Client: A histidine sits on a helix of my target, its ring able both to pack and to hydrogen-bond. How should a nanobody approach it and its neighbours? The target is a DUF4242 domain-containing protein from Pseudomonas.

Target: MKRYVIERHIPRAGQMNQAELAVAARHSHQVLKGLGGDIQWLHSYVTDDKLFCIYLAESPELIRRHAQISGFPADRITEVCNVLDAGHAAC

Starting nanobody: QVQLVESGGGVVQTGDSLMLSCTVSGHTSSIVFMGWFRQTPRKQREFVAAIINPTDPTIYGNSVKGRFTVSRDNAKNMVYLRMNSLKPEDTAVYFCAVKITPNFRLLNPEDYDYWGQGTQVTVSS

A model of the two together, with the target as the first chain:
Amino acid sequence: MKRYVIERHIPRAGQMNQAELAVAARHSHQVLKGLGGDIQWLHSYVTDDKLFCIYLAESPELIRRHAQISGFPADRITEVCNVLDAGHAAC
Amino acid sequence: QVQLVESGGGVVQTGDSLMLSCTVSGHTSSIVFMGWFRQTPRKQREFVAAIINPTDPTIYGNSVKGRFTVSRDNAKNMVYLRMNSLKPEDTAVYFCAVKITPNFRLLNPEDYDYWGQGTQVTVSS
């Protein structure tokens, strides 16, 4: 599977409380169960008006299908080539 | 355009159960956020419960959690609120509301697009 960053414009997303985030997560999880093992949600960063969602998927078409079923926008889907972190500095 | 009609309100005694229904008609999307709110005189609308079509996750207000259950019947275009162990404090006008925008701000009435006219629930001591 390849790693993707999905940008989603969601006005006032940063105002969601923990109960609302849990409902959103349960909704996404139910959609993913219907799509099978070729797509996996890792986590999301929730900002004021935008989500950055990190997925593993066999293709971007599966990410678009998740967006269509869930109703979440998928404004930009970008394949991740590498992850650079502090561990790279130790090499 | 979406139209909402509540039914099932009435006068009941403390400890009774009651089921409210909401008929949802008109143009909707594949994702529909269906909520119940309630209002007493001089107070803002209080969030009661919501359910997300078609995946059916639910969320409840703290004052009703464990006593109320929201559900839906997609074939009948109905949303239900089963209210158990009713208290005088549950006396209010209950409103069905629908939100089509897929952001999960569910608790604030200003985020809902369509509203029913309301049904009165009165719980006697």

Consultant: All structures and outcomes here are computational predictions, presumably sensible, but not measured results. Numbering runs sequentially along each chain, without an antibody scheme. That histidine is the target's His27, on a helix with Glu20, Val23 and Arg26, while its Arg12 lies in a nearby loop. The nanobody approaches mainly through its CDR2 and CDR3 loops.

Client: The first round changes isoleucine 52 to valine and proline 57 to glutamine, both in CDR2. What happens?

Consultant: The pair ranks far better and becomes the working design. Both old side chains lie against the target's Val23 and His27. Val52 keeps only His27, while Gln57 touches His27 and both packs against and hydrogen-bonds to the target's Arg26. Reaching that arginine may help, but neither substitution is isolated.

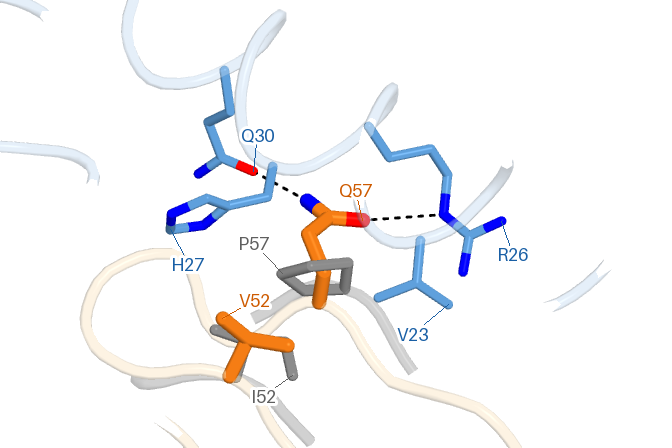
Isoleucine 52 to valine and proline 57 to glutamine near target Val23, Arg26 and His27, with old side chains gray, new ones orange and the target's residues blue. The close-ups each come from a single predicted structure, whose polar contacts are dashed; the text counts only contacts that most of the models share.

Client: What about threonine 58 to tyrosine in CDR2, with phenylalanine 104 to tyrosine and leucine 106 to phenylalanine in CDR3?

Consultant: That ranks worse, so it is dropped. Position 58 loses its backbone hydrogen bond to the target's Arg26. Tyr104 retains the ring's contacts and adds a hydrogen bond to the target's His27, and Phe106 covers more of the helix. Added contacts evidently don't guarantee a better design.

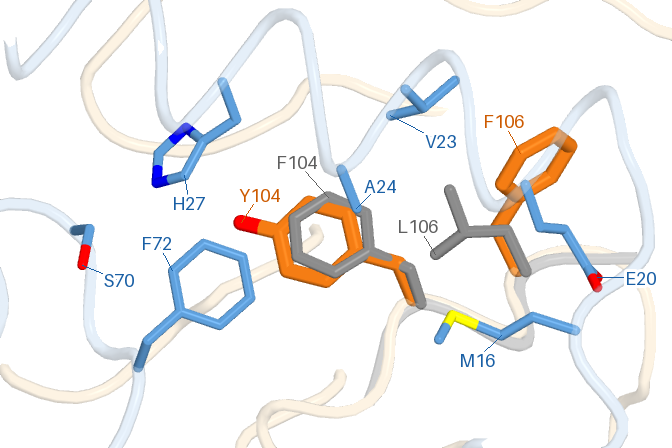
Phenylalanine 104 to tyrosine and leucine 106 to phenylalanine beside target Glu20, Val23, His27 and Phe72.

Client: And glutamine 57 to glycine?

Consultant: It is predicted to destabilize the complex, and Gln57 stays. Glycine has no side chain to meet the target's Arg26 and His27, and it may also loosen CDR2.

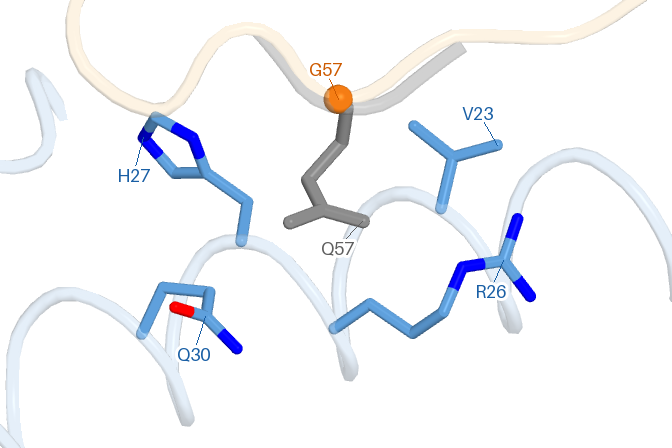
Glutamine 57 to glycine by target Arg26 and His27.

Client: How does threonine 101 to serine fare, in CDR3?

Consultant: It ranks higher and joins the working design. Neither residue touches the target consistently, so direct contacts don't explain it. The binder's Ile31 newly meets the target's Gly71, perhaps through a small shift in the loops.

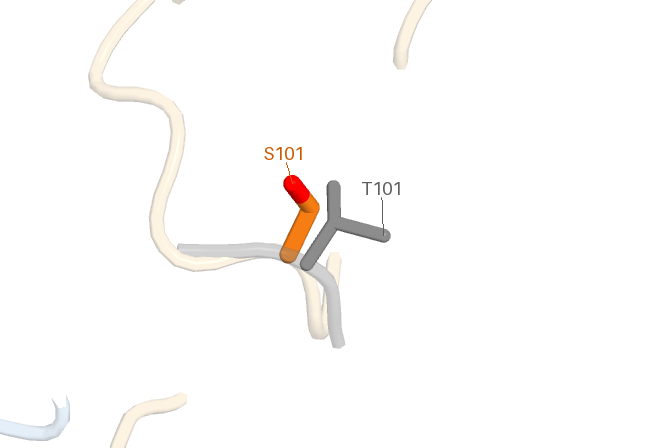
Threonine 101 to serine, with no target residue close enough to draw.

Client: Next come glutamine 57 to valine, leucine 106 to tyrosine and, also in CDR3, aspartate 111 to glutamate.

Consultant: Predicted affinity is higher, and all three carry forward. Val57 rests on the target's Arg26 and His27 without glutamine's hydrogen bond, so that bond seems dispensable. Tyr106 lies across the target's Glu20 and Val23, giving up a backbone bond to Glu20, and Glu111 preserves the salt bridge to its Arg12. This round cannot divide the credit.

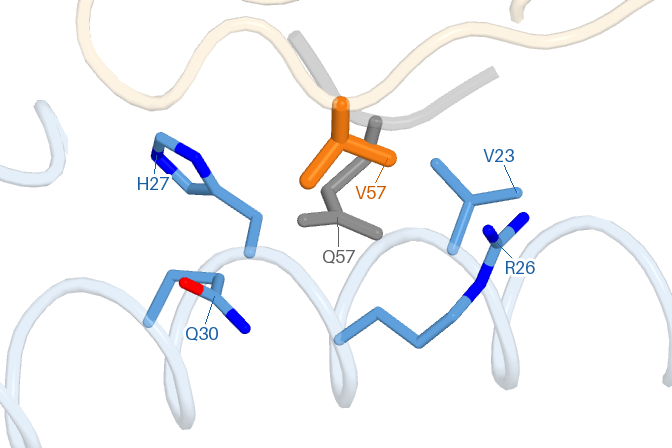
Glutamine 57 to valine beside target Arg26 and His27.

Client: What does isoleucine 59 to proline do in CDR2?

Consultant: It is predicted to stabilize the complex and enters the working design. Both residues contact the target's Val23, so the contacts offer no explanation. Proline's ring restricts the backbone, which might hold this stretch in a suitable shape.

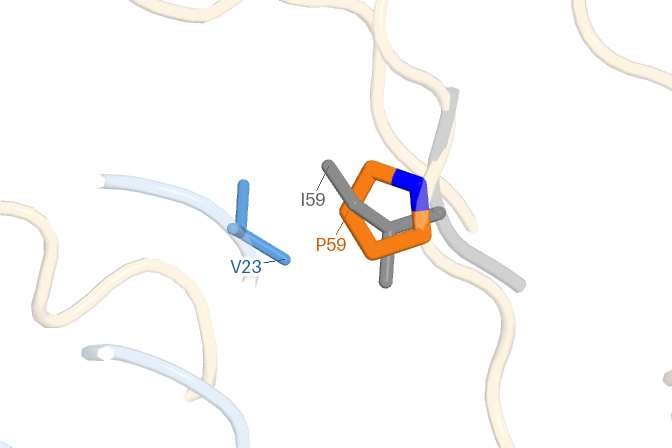
Isoleucine 59 to proline next to target Val23.

Client: Suppose we change glutamate 111 to aspartate again?

Consultant: That ranks lower, and Glu111 remains. Both acids form a salt bridge with the target's Arg12, but by now glutamate also packs against it, as does the binder's Arg105. Both packing contacts vanish with aspartate, suggesting that glutamate's extra methylene gives a closer fit.

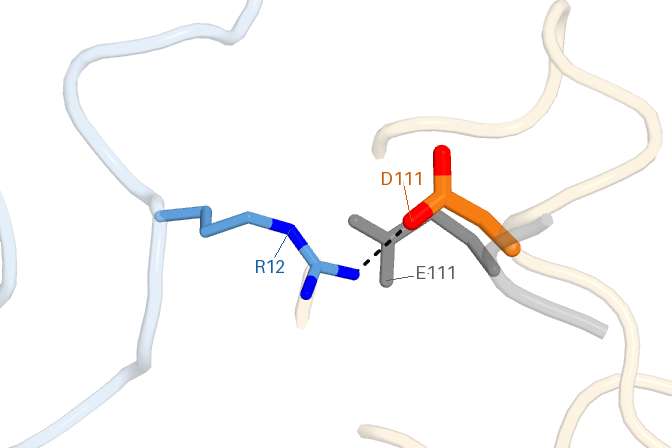
Glutamate 111 to aspartate opposite target Arg12.

Client: How about serine 101 to tyrosine with arginine 105 to proline, both in CDR3?

Consultant: The pair ranks far worse and is discarded. Despite the like charge of the target's Arg12 nearby, Arg105 lies along Arg12, Gln15, Met16 and Glu20 and hydrogen-bonds to Gln15. Proline keeps only Arg12 and Met16, while Tyr101 finds no lasting partner. Losing arginine's reach is a plausible cause, though tyrosine may contribute.

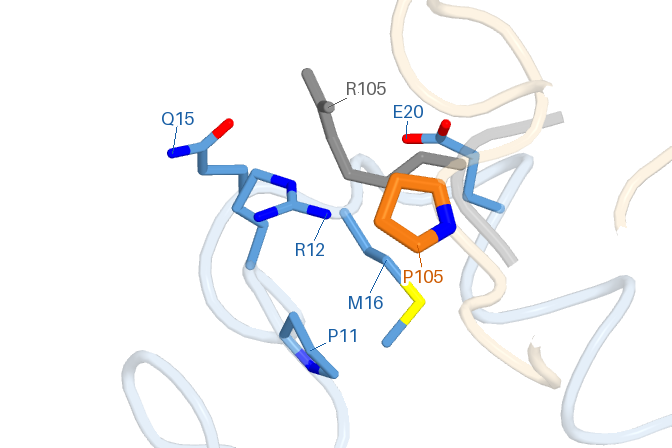
Arginine 105 to proline among target Arg12, Gln15, Met16 and Glu20.

Client: Still in CDR3, what of asparagine 103 to methionine, tyrosine 106 to leucine and glutamate 111 to tyrosine?

Consultant: Predicted affinity is far lower, so none is kept. Met103 trades a hydrogen bond to the backbone of the target's Pro11 for contact with Ile10. Leu106 loses the target's Glu20, and Tyr111 only grazes its Arg12, without a salt bridge. The binder's Phe104 also leaves the target's Val23 and His27, as though the loop has shifted.

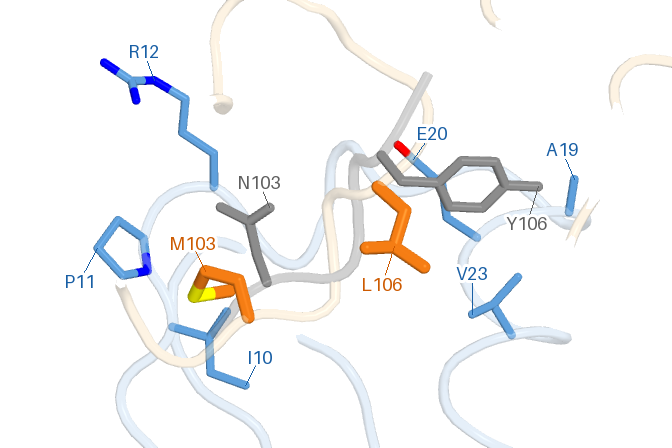
Asparagine 103 to methionine and tyrosine 106 to leucine near target Ile10, Pro11, Glu20 and Val23.

Client: And arginine 105 to asparagine with tyrosine 106 to lysine?

Consultant: This ranks far lower and is set aside. No reliable binding arrangement emerges, so new contacts cannot be read. The old pair spans the target from Arg12 to Val23, and a short amide beside a flexible cation may be unable to cover that surface.

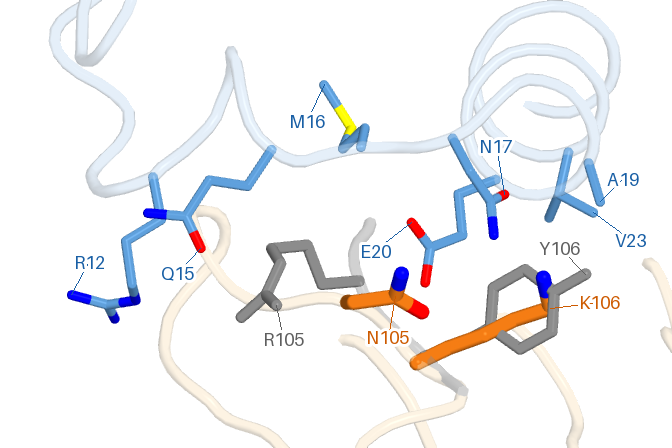
Arginine 105 to asparagine and tyrosine 106 to lysine, overlaid on the earlier pose by target Arg12, Gln15, Glu20 and Val23.

Client: What about phenylalanine 104 to leucine alone?

Consultant: It is predicted to destabilize the complex greatly, so Phe104 stays. Leucine touches the same target residues, Val23, Ala24, His27 and Phe72, although the binder's Arg105 loses its bond to the target's Gln15. A broad, flat ring probably fills this pocket, with its aromatic neighbours, better than a smaller branched chain.

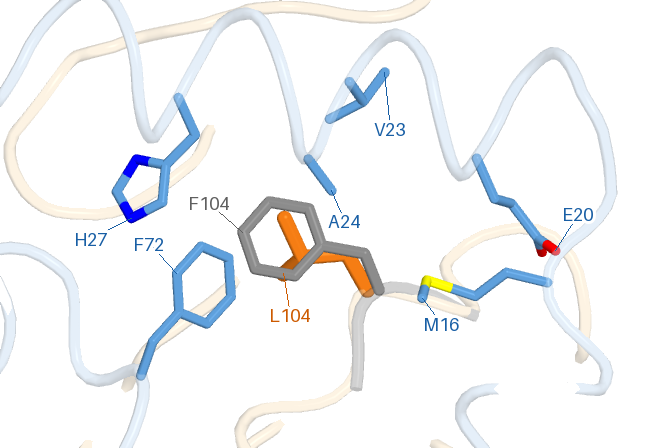
Phenylalanine 104 to leucine amid target Val23, Ala24, His27 and Phe72.

Client: Then phenylalanine 104 to asparagine, with leucine 107 to proline in the same loop?

Consultant: These rank far worse and go no further. The nanobody's placement becomes uncertain. Asparagine is small and polar for a largely hydrophobic pocket, and proline could bend the loop where Leu107 meets the target's Glu20. Either might be responsible.

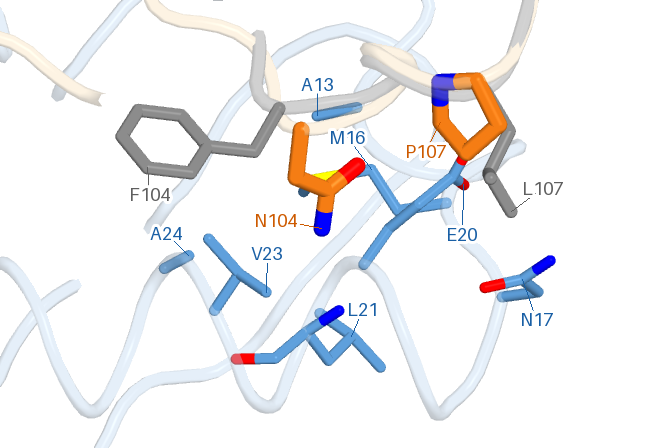
Phenylalanine 104 to asparagine and leucine 107 to proline, superimposed on the earlier pose near target Glu20, Val23 and Ala24.

Client: Another round combines arginine 105 to lysine, tyrosine 106 to serine and leucine 107 to serine.

Consultant: Predicted affinity is much lower, and the working design stands. Lys105 keeps the hydrogen bond to the target's Gln15 but no longer packs on Arg12 or Glu20. Ser106 loses the target's Val23 and hardly reaches Glu20, while Ser107 hydrogen-bonds to that glutamate. The new bond apparently cannot repay so much lost packing.

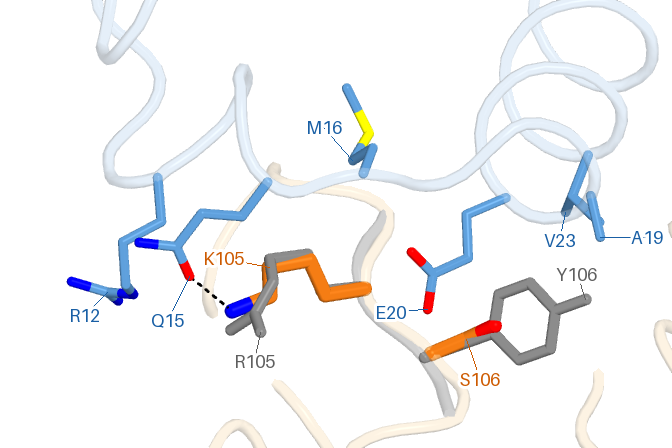
Arginine 105 to lysine and tyrosine 106 to serine by target Arg12, Gln15, Glu20 and Val23.

Client: What happens with just tyrosine 106 to arginine?

Consultant: It ranks far lower, so Tyr106 is retained. Arginine touches the target's Glu20 and makes a backbone hydrogen bond with it, but forms no salt bridge. Both this position and the binder's Phe33 lose the target's Val23, and Leu107 loses Glu20. Covering the valine seems more useful here than offering an opposite charge.

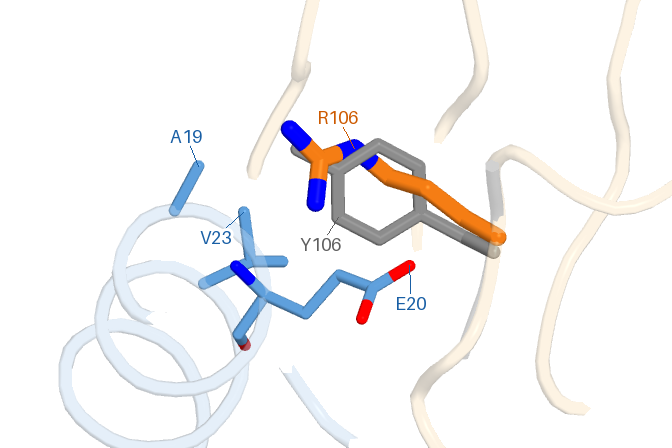
Tyrosine 106 to arginine beside target Ala19, Glu20 and Val23.

Client: Back in CDR2, how do valine 52 to serine and proline 59 to methionine fare?

Consultant: They rank worse and are left out. Ser52 only brushes the target's His27, where valine packs against it, and Met59 still meets the target's Val23. Thinner cover on the histidine, a looser backbone, or both could account for it.

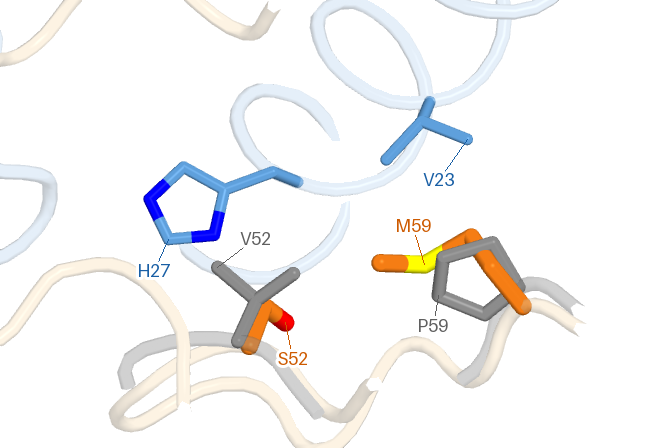
Valine 52 to serine and proline 59 to methionine near target Val23 and His27.

Client: And threonine 55 to tyrosine in CDR2, with asparagine 103 to glutamate?

Consultant: Together they are predicted to destabilize the complex severely, and neither is adopted. Thr55 hydrogen-bonds to the target's His27 and packs on His27 and Gln30, whereas the bulkier tyrosine leaves the histidine for Gln30, Val31 and Ile69. Glu103 touches the target's Ile10 but lacks asparagine's donor group for the Pro11 backbone. Either lost bond could matter.

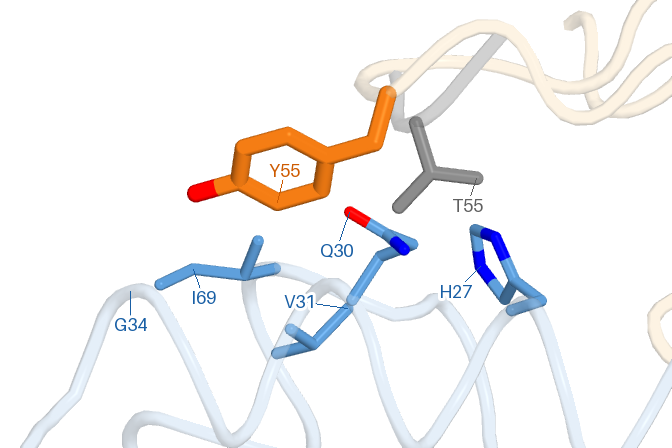
Threonine 55 to tyrosine among target His27, Gln30, Val31 and Ile69.

Client: What about threonine 55 to lysine with phenylalanine 104 to glutamine?

Consultant: The combination ranks far worse and is rejected. The model settles on no dependable pose. Both original residues contact the target's His27, so replacing them with long polar chains plausibly removes its support from both loops at once.

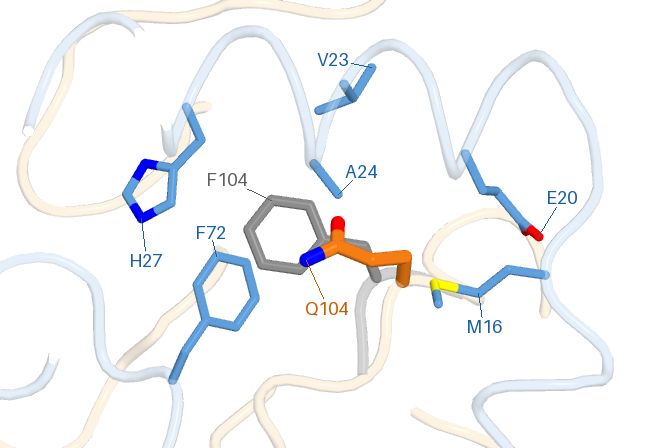
Phenylalanine 104 to glutamine, placed on the earlier pose near target Val23, Ala24, His27 and Phe72.

Client: And valine 57 to isoleucine?

Consultant: The ranking is essentially unchanged, and Val57 stays. Both branched side chains lie against the target's Arg26 and His27, so the extra carbon seems tolerated without adding anything. The binder's Arg105 loses its bond to the target's Gln15, suggesting that this bond alone is not decisive.

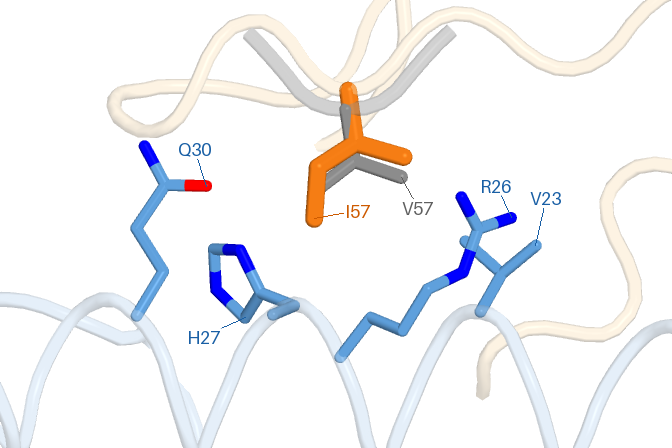
Valine 57 to isoleucine beside target Arg26 and His27.

Client: Which design comes out best overall?

Consultant: The working design from round six, which ranks far better than the start and has a confidently predicted interface. It carries Val52, Val57, Pro59, Ser101, Tyr106 and Glu111.

Final nanobody: QVQLVESGGGVVQTGDSLMLSCTVSGHTSSIVFMGWFRQTPRKQREFVAAIVNPTDVTPYGNSVKGRFTVSRDNAKNMVYLRMNSLKPEDTAVYFCAVKISPNFRYLNPEEYDYWGQGTQVTVSS

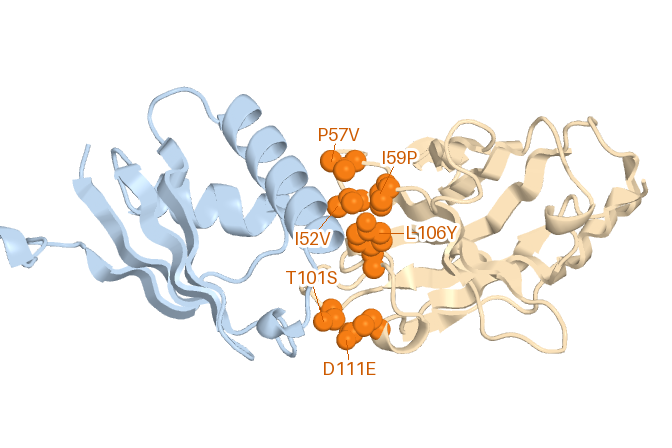
The whole final complex, with the target pale blue, the binder pale orange and side chains that differ from the start as orange spheres.

Client: So what does this target want from a binder?

Consultant: The predictions favor close packing along its helix, edged by polar contacts. The clearest preferences, each from a single substitution, are in the binder's CDR3: phenylalanine at 104 for the pocket between the target's Val23, Ala24, His27 and Phe72, tyrosine at 106 over its Glu20 and Val23, and glutamate at 111 for its Arg12. Serine at 101 is also preferred, for unclear reasons.

In CDR2, they favor proline at 59 against the target's Val23, and valine or isoleucine at 57 against its Arg26 and His27. The case for the binder's Val52 and Thr55 at His27, Asn103 at the Pro11 backbone, Arg105 along Gln15 and Met16, and Leu107 at Glu20 is less direct, since these change only alongside other positions.

The predictions argue against losing the ring at 104, putting a positive charge at 106, shortening the acid at 111, stripping the side chain from 57, or trading broad packing for small polar residues.